# Editing an antibody against a Pseudomonas RNA pyrophosphohydrolase

A phenylalanine in a loop stands out among the leucines and glutamates of this site on our target, RNA pyrophosphohydrolase from Pseudomonas.

Target sequence: MPGSAKLRARATVICLREGNVLLVRKSGGKWNFPGGAIEQGELPVQAAAREMSEETGLDCEALLELCTLEEGSVLHHIFTTQLFEGAKPAPGNEIVACKWVKRVALKKTQLNPSASALMARALPALMA

Starting antibody Fv: VH: EVQLVESGGGLVQPGGSLRLSCAASGFTLSDRVIHWVRQAPGKGLEWVASILANVGFISYADSVKGRFTISADTSKNTAYLQMNSLRAEDTAVYYCARLPLRVVNPKRKMRAYWGQGTLVTVSS VL: DIQMTQSPSSLSASVGDRVTITCRASQSIYDNLAWYQQKPGKAPKLLIYSASYLQSGVPSRFSGSRSGTDFTLTISSLQPEDFATYYCQQAYSFPYTFGQGTKVEIK

Structure prediction before any mutation:
Amino acid sequence: MPGSAKLRARATVICLREGNVLLVRKSGGKWNFPGGAIEQGELPVQAAAREMSEETGLDCEALLELCTLEEGSVLHHIFTTQLFEGAKPAPGNEIVACKWVKRVALKKTQLNPSASALMARALPALMA
Amino acid sequence: EVQLVESGGGLVQPGGSLRLSCAASGFTLSDRVIHWVRQAPGKGLEWVASILANVGFISYADSVKGRFTISADTSKNTAYLQMNSLRAEDTAVYYCARLPLRVVNPKRKMRAYWGQGTLVTVSS
Amino acid sequence: DIQMTQSPSSLSASVGDRVTITCRASQSIYDNLAWYQQKPGKAPKLLIYSASYLQSGVPSRFSGSRSGTDFTLTISSLQPEDFATYYCQQAYSFPYTFGQGTKVEIK
């Protein structure tokens, strides 16, 4: 379906380590969870793994789809992952920074609107 | 060494309550999905509930929804299953477990961990 | 919800026999299937993950395969210690579901 889709599919990864959540940021942008568009012929879990590698350089050992969320014209597939021990994120592609944020500090972090919506509607305990 | 140790099982009358504990060691429990799986005497395995505490993910089997509450205490590295309004069909050995997820790189060995289980008997 | 239909429910075999146990998923789960062995009074033990990958410490006589939504656990040469009940479990989506089990008895 080239050129236009009424409901786009994206994969989003909630990457956890020792009570911290991994965030990424593009130049001039707000913080977001790693993720991106699911390509034609690609499974949501494959997109999640690919986006993690492209944006952070991290290889996922395994992924769990936690839920889906329709937000506007986008269907978000929300995953969590377990990281390979000793792996460290490094910004890639359009990402200029990666950081680990304590779960309890996420409310105070300048998240982009889609990340805020995911927390509020899909994973409200991240707000606690 | 990763370990999961259940406790809190026992004999209870129908309509009663019990709280099960799953004490974890060797990993940070709140960073991992923890499952409760039960097995009635002579029967197969039945998934009951799961929690991923650090993202607030919780899921319940339909058979226990509204009666059981899964929770975690990060400071004690322990998950809990509060069981209310118990019925005879809730009689089972209750295991806490880390189970395989969707594997992206199967060359890396997947691990599963089970406790030894705690028996809950619901009878008059 | 994803139903896992496991067969047979029980079987008897002699030491050295090739044993095959099957699970069918009610919808596609791709390779997201695990096989467990459970002995009486013990917790389940993971044998196979991702349909075909052997867990560390599991003897090479165990193998798993997938054809569409049909999954197979094979024991190439049954040993006395393989007397147990075997379960499949889909790891694709909640609610997680198990097959009903296959009891393997040694003649």
């Amino acid at each position: 379906m080239p050129g236009s889709a009424k409901l786009r599919a994206r994969a989003t990864v909630i990457c956890l380590r020792e009570g911290n959540v991994l965030l990424v940021r593009k130049s001039g942008g707000k913080w977001n969870f790693p993720g991106g568009a699911i390509e034609q012929g690609e499974l949501p879990v494959q997109a999640a793994a690919r986006e993690m590698s492209e944006e952070t350089g991290l290889d996922c050992e395994a992924l769990l789809e936690l839920c889906t969320l329709e937000e506007g014209s986008v269907l978000h597939h929300i995953f969590t992952t377990q990281l390979f021990e000793g792996a460290k994120p490094a910004p890639g592609n359009e990402i200029v920074a990666c950081k680990w944020v304590k779960r309890v500090a996420l409310k105070k972090t300048q998240l982009n609107p889609s990340a805020s919506a995911l927390m509020a509607r899909a994973l409200p305990a991240l707000m606690a | 060494e990763v370990q999961l140790v259940e406790s809190g099982g026992g004999l209870v009358q129908p309509g009663g309550s019990l709280r099960l504990s799953c004490a974890a060691s060797g990993f940070t429990l709140s960073d991992r999905v923890i499952h409760w799986v039960r097995q009635a005497p002579g029967k197969g395995l039945e998934w009951v509930a799961s929690i991923l505490a650090n993202v607030g993910f919780i899921s319940y089997a339909d058979s226990v929804k509204g009666r059981f509450t899964i929770s975690a205490d990060t400071s004690k590295n322990t998950a809990y299953l509060q069981m209310n309004s118990l019925r005879a069909e809730d009689t089972a050995v209750y295991y806490c477990a880390r189970l395989p997820l969707r594997v992206v790189n199967p060359k890396r060995k997947m691990r599963a961990y089970w406790g030894q289980g705690t028996l809950v008997t619901v009878s008059s | 919800d994803i139903q896992m239909t496991q067969s047979p429910s029980s079987l008897s075999a002699s030491v050295g026999d090739r044993v095959t146990i099957t699970c069918r998923a009610s919808q596609s789960i791709y390779d997201n299937l695990a096989w467990y062995q459970q002995k009486p009074g013990k917790a389940p033990k993971l044998l196979i993950y991702s349909a075909s990958y052997l867990q560390s410490g599991v003897p090479s006589r165990f193998s798993g395969s997938r054809s569409g939504t049909d999954f197979t656990l094979t024991i190439s040469s049954l040993q006395p210690e393989d007397f147990a009940t075997y379960y499949c479990q889909q790891a694709y989506s909640f609610p997680y579901t198990f097959g009903q089990g296959t009891k393997v008895e040694i003649k």

Numbering runs sequentially along each chain, following no antibody scheme. All structures and binding effects here are computed estimates that await experimental confirmation.

## 1. Heavy-chain R32→Y and R108→Y

Heavy-chain R32, in CDR-H1, hydrogen-bonds to target Q82. Heavy-chain R108, in CDR-H3, forms a salt bridge with target D59 and rests against F84. How does making both tyrosine change predicted affinity?

Result: It probably changes little, and the start remains the running best. Heavy-chain Y32 still touches target Q82, while Y108 hydrogen-bonds to target D59, perhaps offsetting the lost salt bridge.

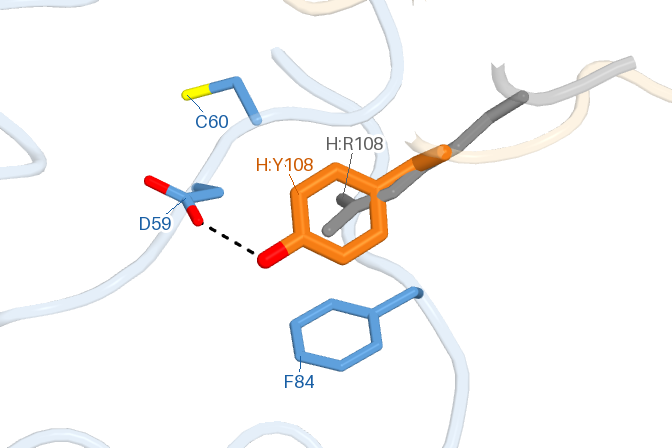
Heavy-chain R108→Y, with the old side chain gray, the new orange, and target D59, C60 and F84 blue. Throughout, dashed lines are the polar contacts of just the one model drawn; a bond that most other predictions lack is treated as absent in the text.

## 2. Heavy-chain V55→F

Heavy-chain V55, in CDR-H2, nestles against target I14, L16 and L126. Is phenylalanine harmful or helpful here?

Result: Roughly neutral in the prediction, so valine stays. The ring adds target L66, T80 and L123 but loses L126, suggesting that this hydrophobic patch accepts bulk without rewarding it.

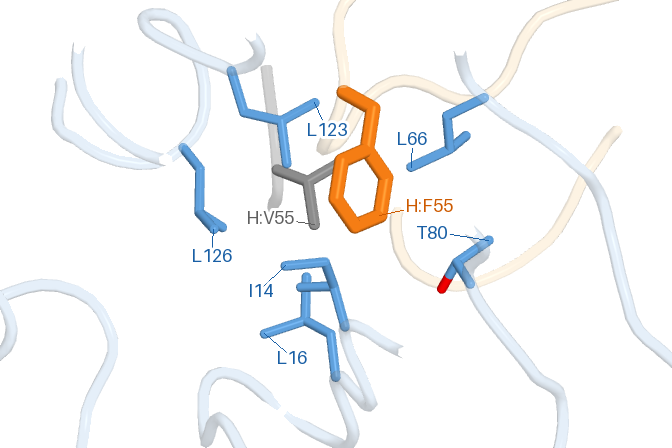
Heavy-chain V55→F among target I14, L16, L66, T80, L123 and L126.

## 3. Heavy-chain R102→Q

Heavy-chain R102, in CDR-H3, touches target V45, pairs backbones with L63 and forms a salt bridge with E65. Is it true, as a colleague thinks, that glutamine would weaken binding?

Result: No, predicted binding strengthens, and this becomes the running best. Glutamine keeps target V45 and L63, so the salt bridge appears dispensable. The contacts do not clearly explain the gain.

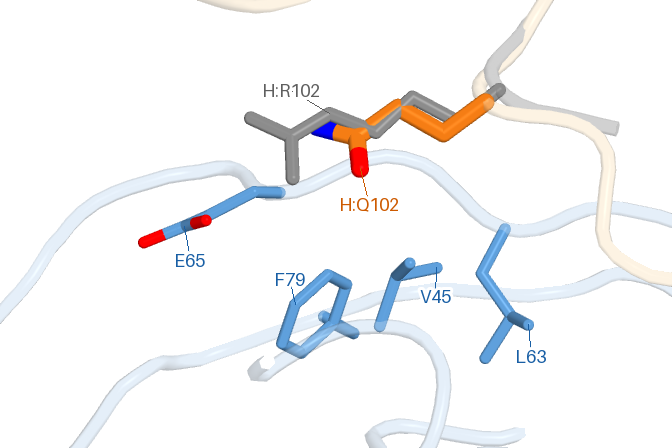
Heavy-chain R102→Q beside target V45, L63, E65 and F79.

## 4. Heavy-chain R32→Y

Heavy-chain R32 lies against target Q82 and hydrogen-bonds to it. Does predicted binding get worse or better with this tyrosine edit alone?

Result: Most likely neither, and arginine stays. Tyrosine keeps the contact without the hydrogen bond, so that bond may contribute little.

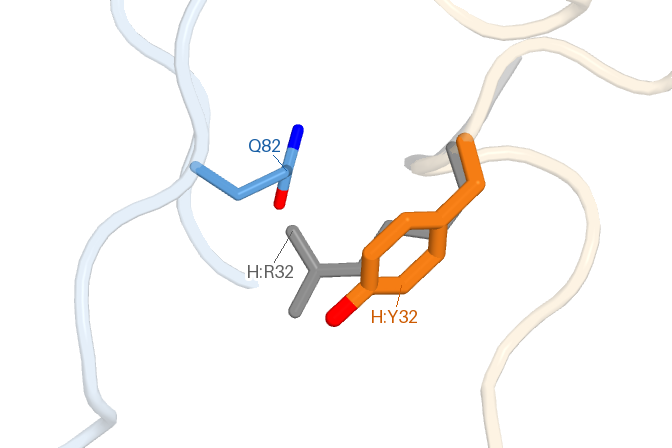
Heavy-chain R32→Y beside target Q82.

## 5. Heavy-chain D31→R and V55→F

Heavy-chain D31, in CDR-H1, hydrogen-bonds to the backbone of target E18 and G19. Heavy-chain V55 now touches target L16, L123 and L126. What is your verdict on this pair: a help, a hindrance or neither?

Result: A predicted hindrance, and both are dropped. Arginine pairs with target E85 and the ring occupies the hydrophobic patch, but the antibody shifts and heavy-chain R32 loses target Q82. Phenylalanine alone is neutral in the starting design, so suspicion falls on the arginine or the combination.

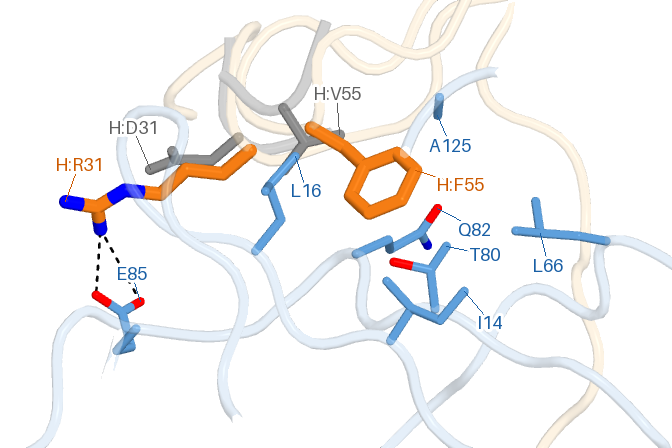
Heavy-chain D31→R and V55→F near target L16, L66, Q82 and E85, with the old binder overlaid on the new pose.

## 6. Heavy-chain F57→Y

Heavy-chain F57, in CDR-H2, leans on target L66. How does adding a hydroxyl change predicted affinity?

Result: It probably leaves it unchanged, so the edit is set aside. Tyrosine adds a hydrogen bond to the backbone of target L66, which may merely repay the cost of shedding water.

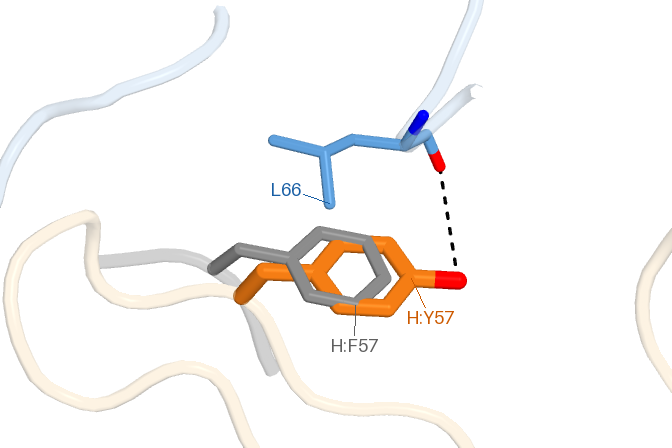
Heavy-chain F57→Y beside target L66.

## 7. Heavy-chain N105→G

Heavy-chain N105, in CDR-H3, shares a backbone hydrogen bond with target E61. Is glycine harmful or helpful?

Result: Neither, by prediction, and the running best stands. Glycine makes no lasting contact, suggesting that the bond is expendable.

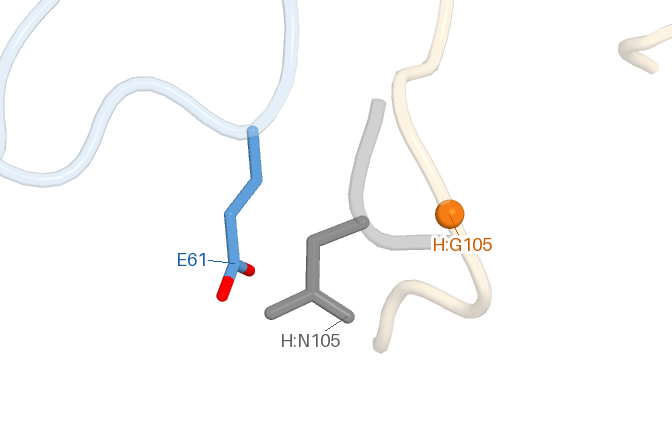
Heavy-chain N105→G near target E61.

## 8. Heavy-chain L101→I

Heavy-chain L101, in CDR-H3, sits against target A62 and L64. Is a colleague justified in expecting poorer binding with isoleucine?

Result: No, predicted binding is comparable, and leucine stays. Isoleucine covers the same residues plus target L63, so either hydrophobic shape seems to suit this strand.

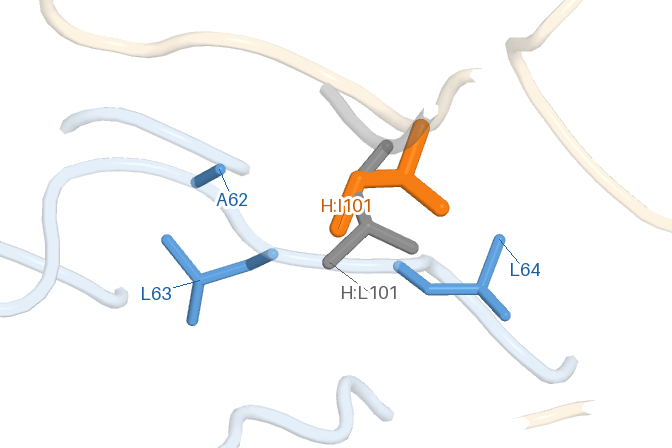
Heavy-chain L101→I against target A62, L63 and L64.

## 9. Heavy-chain R108→N

In the running best, heavy-chain R108 forms a salt bridge with target E61. Does predicted binding get worse or better with asparagine?

Result: Most likely neither, so arginine remains. Asparagine touches target E61 without pairing charges. As the earlier tyrosine also suggests, this position may not need a charge.

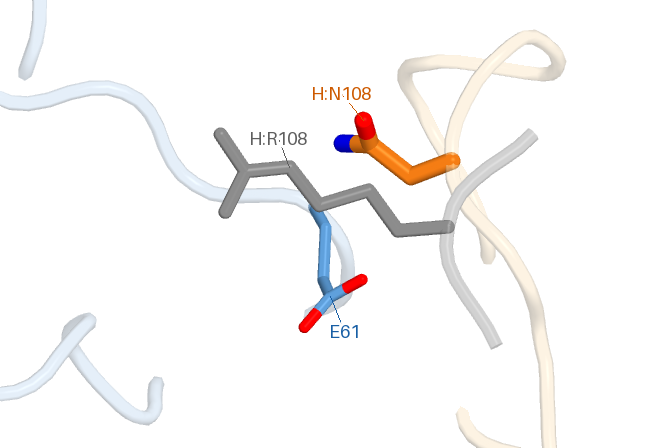
Heavy-chain R108→N beside target E61.

## 10. Light-chain Y92→Q

Light-chain Y92, in CDR-L3, has no persistent contact with the target. Would you call glutamine a help, a hindrance or neither?

Result: Neither, really, as modelled, and tyrosine stays. Glutamine only grazes target E65, probably too lightly to matter.

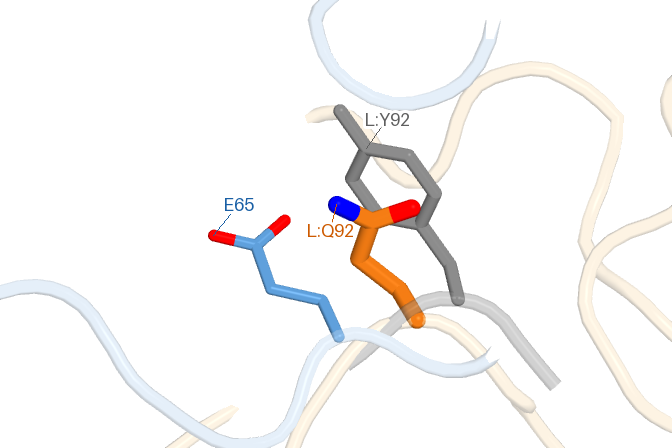
Light-chain Y92→Q near target E65.

## 11. Heavy-chain L52→T and V104→L

Heavy-chain L52, in CDR-H2, touches target L16, L66 and T80. Heavy-chain V104, in CDR-H3, meets target A49 and pairs backbones with E61. How do these edits change predicted affinity?

Result: They probably lower it, and neither is kept. The antibody shifts, with leucine spreading across target V45, Q46, A49 and L63 while threonine only brushes L64. Lost hydrophobic packing in CDR-H2 is a plausible cause, but neither edit is tested alone.

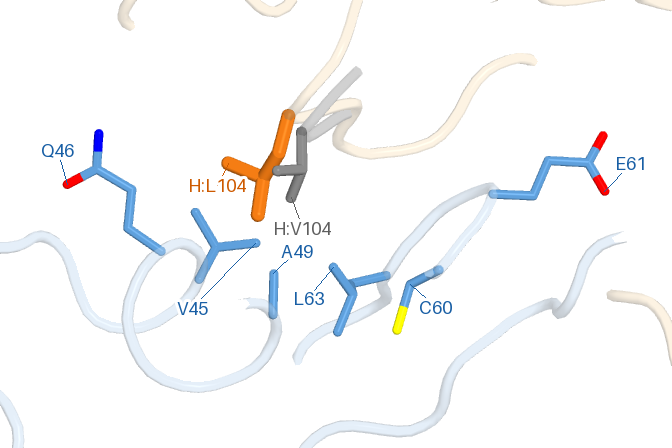
Heavy-chain V104→L among target V45, Q46, A49, E61 and L63.

## 12. Heavy-chain M110→L and light-chain Y96→L

Heavy-chain M110, in CDR-H3, skims target A62, and light-chain Y96, in CDR-L3, skims target L64. Is leucine at both positions harmful or helpful?

Result: Helpful, by prediction, and both enter the running best. Heavy-chain L110 grazes target E61, light-chain L96 makes no lasting contact, and heavy-chain R108 settles against target F84. These contacts explain little, and neither edit can claim the credit alone.

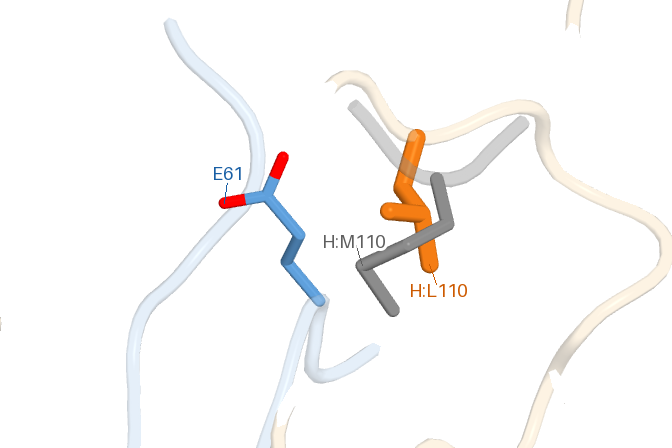
Heavy-chain M110→L near target E61, with the old binder overlaid on the new pose.

## 13. Heavy-chain F57→R and N105→I

Heavy-chain F57 rests on target L64 and L66, while heavy-chain N105 now just brushes target D59 and C60. Would this variant bind more poorly, as a colleague suspects?

Result: No, it is predicted to bind more strongly and becomes the running best. Arginine hydrogen-bonds to the backbone of target E65 and L66, while isoleucine finds no regular partner. Heavy-chain R32 also gains a salt bridge with target E85. The added polar bonds may account for the gain, though the edits' contributions cannot be separated.

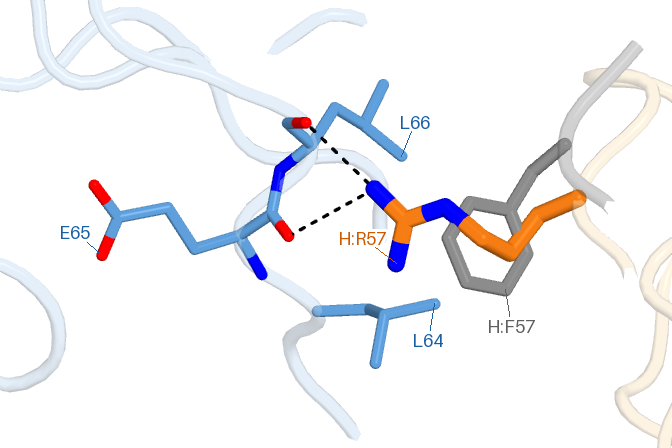
Heavy-chain F57→R beside target L64, E65 and L66.

## 14. Heavy-chain R32→E

Heavy-chain R32 now forms salt bridges with target E61 and E85, touches Q82 and hydrogen-bonds to the L83 backbone. Does predicted binding get worse or better with glutamate?

Result: Far worse, most likely, so arginine stays. Glutamate manages only a hydrogen bond to target Q82. Since uncharged tyrosine is tolerated in an earlier design, repulsion from the target's glutamates probably compounds the lost salt bridges.

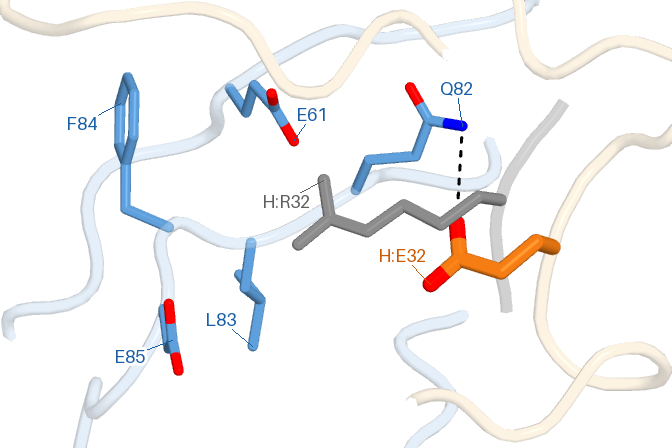
Heavy-chain R32→E among target E61, Q82, L83, F84 and E85.

## 15. Heavy-chain I105→M

Heavy-chain I105 holds no stable contact with the target. Your verdict on methionine: a help, a hindrance or neither?

Result: A predicted help, and the edit is kept. Methionine only brushes target D59, but the backbones of heavy-chain K107 and R108 now hydrogen-bond to that aspartate. The benefit may be indirect, through the way the loop settles.

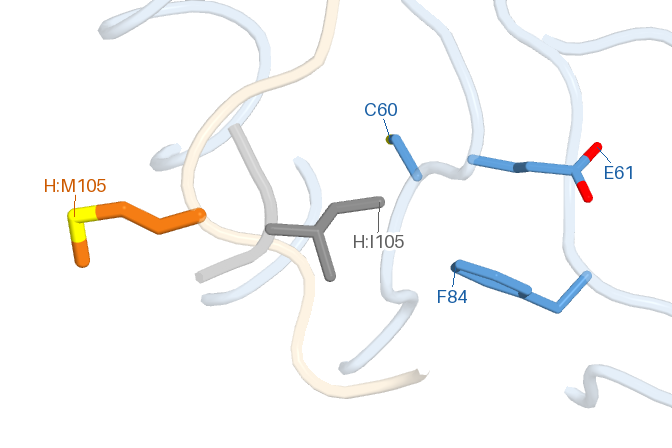
Heavy-chain I105→M near target C60, E61 and F84.

## What does this target want?

The overall best carries heavy-chain F57→R, R102→Q, N105→M and M110→L, with light-chain Y96→L. It is predicted to bind far better than the start.

Final sequence: VH: EVQLVESGGGLVQPGGSLRLSCAASGFTLSDRVIHWVRQAPGKGLEWVASILANVGRISYADSVKGRFTISADTSKNTAYLQMNSLRAEDTAVYYCARLPLQVVMPKRKLRAYWGQGTLVTVSS VL: DIQMTQSPSSLSASVGDRVTITCRASQSIYDNLAWYQQKPGKAPKLLIYSASYLQSGVPSRFSGSRSGTDFTLTISSLQPEDFATYYCQQAYSFPLTFGQGTKVEIK

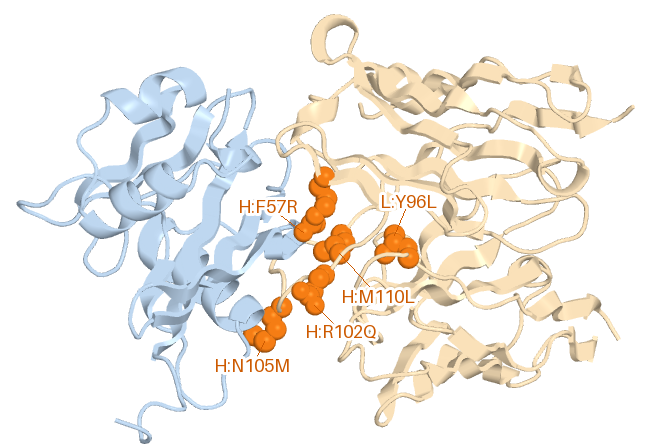
The final complex, with the target pale blue, the binder pale orange and side chains that differ from the start as orange spheres.

The predictions favor an interface carried mainly by the heavy chain. Positive side chains at heavy-chain 32 and 98 face target E61 and E85. Modest hydrophobic ones suffice at heavy-chain 55, against target L66 and T80; at 101, against target A62 and L64; and at 104, against the target helix bearing V45 and A49.

They also favor glutamine over arginine at heavy-chain 102, with its backbone bonded to target L63, and methionine over isoleucine at heavy-chain 105. Arginine at heavy-chain 57 and leucines at heavy-chain 110 and light-chain 96 are supported only as parts of paired edits.

Above all, the predictions argue against a negative charge at heavy-chain 32. They also disfavor heavy-chain D31→R with V55→F, and L52→T with V104→L, both of which move the antibody on its target.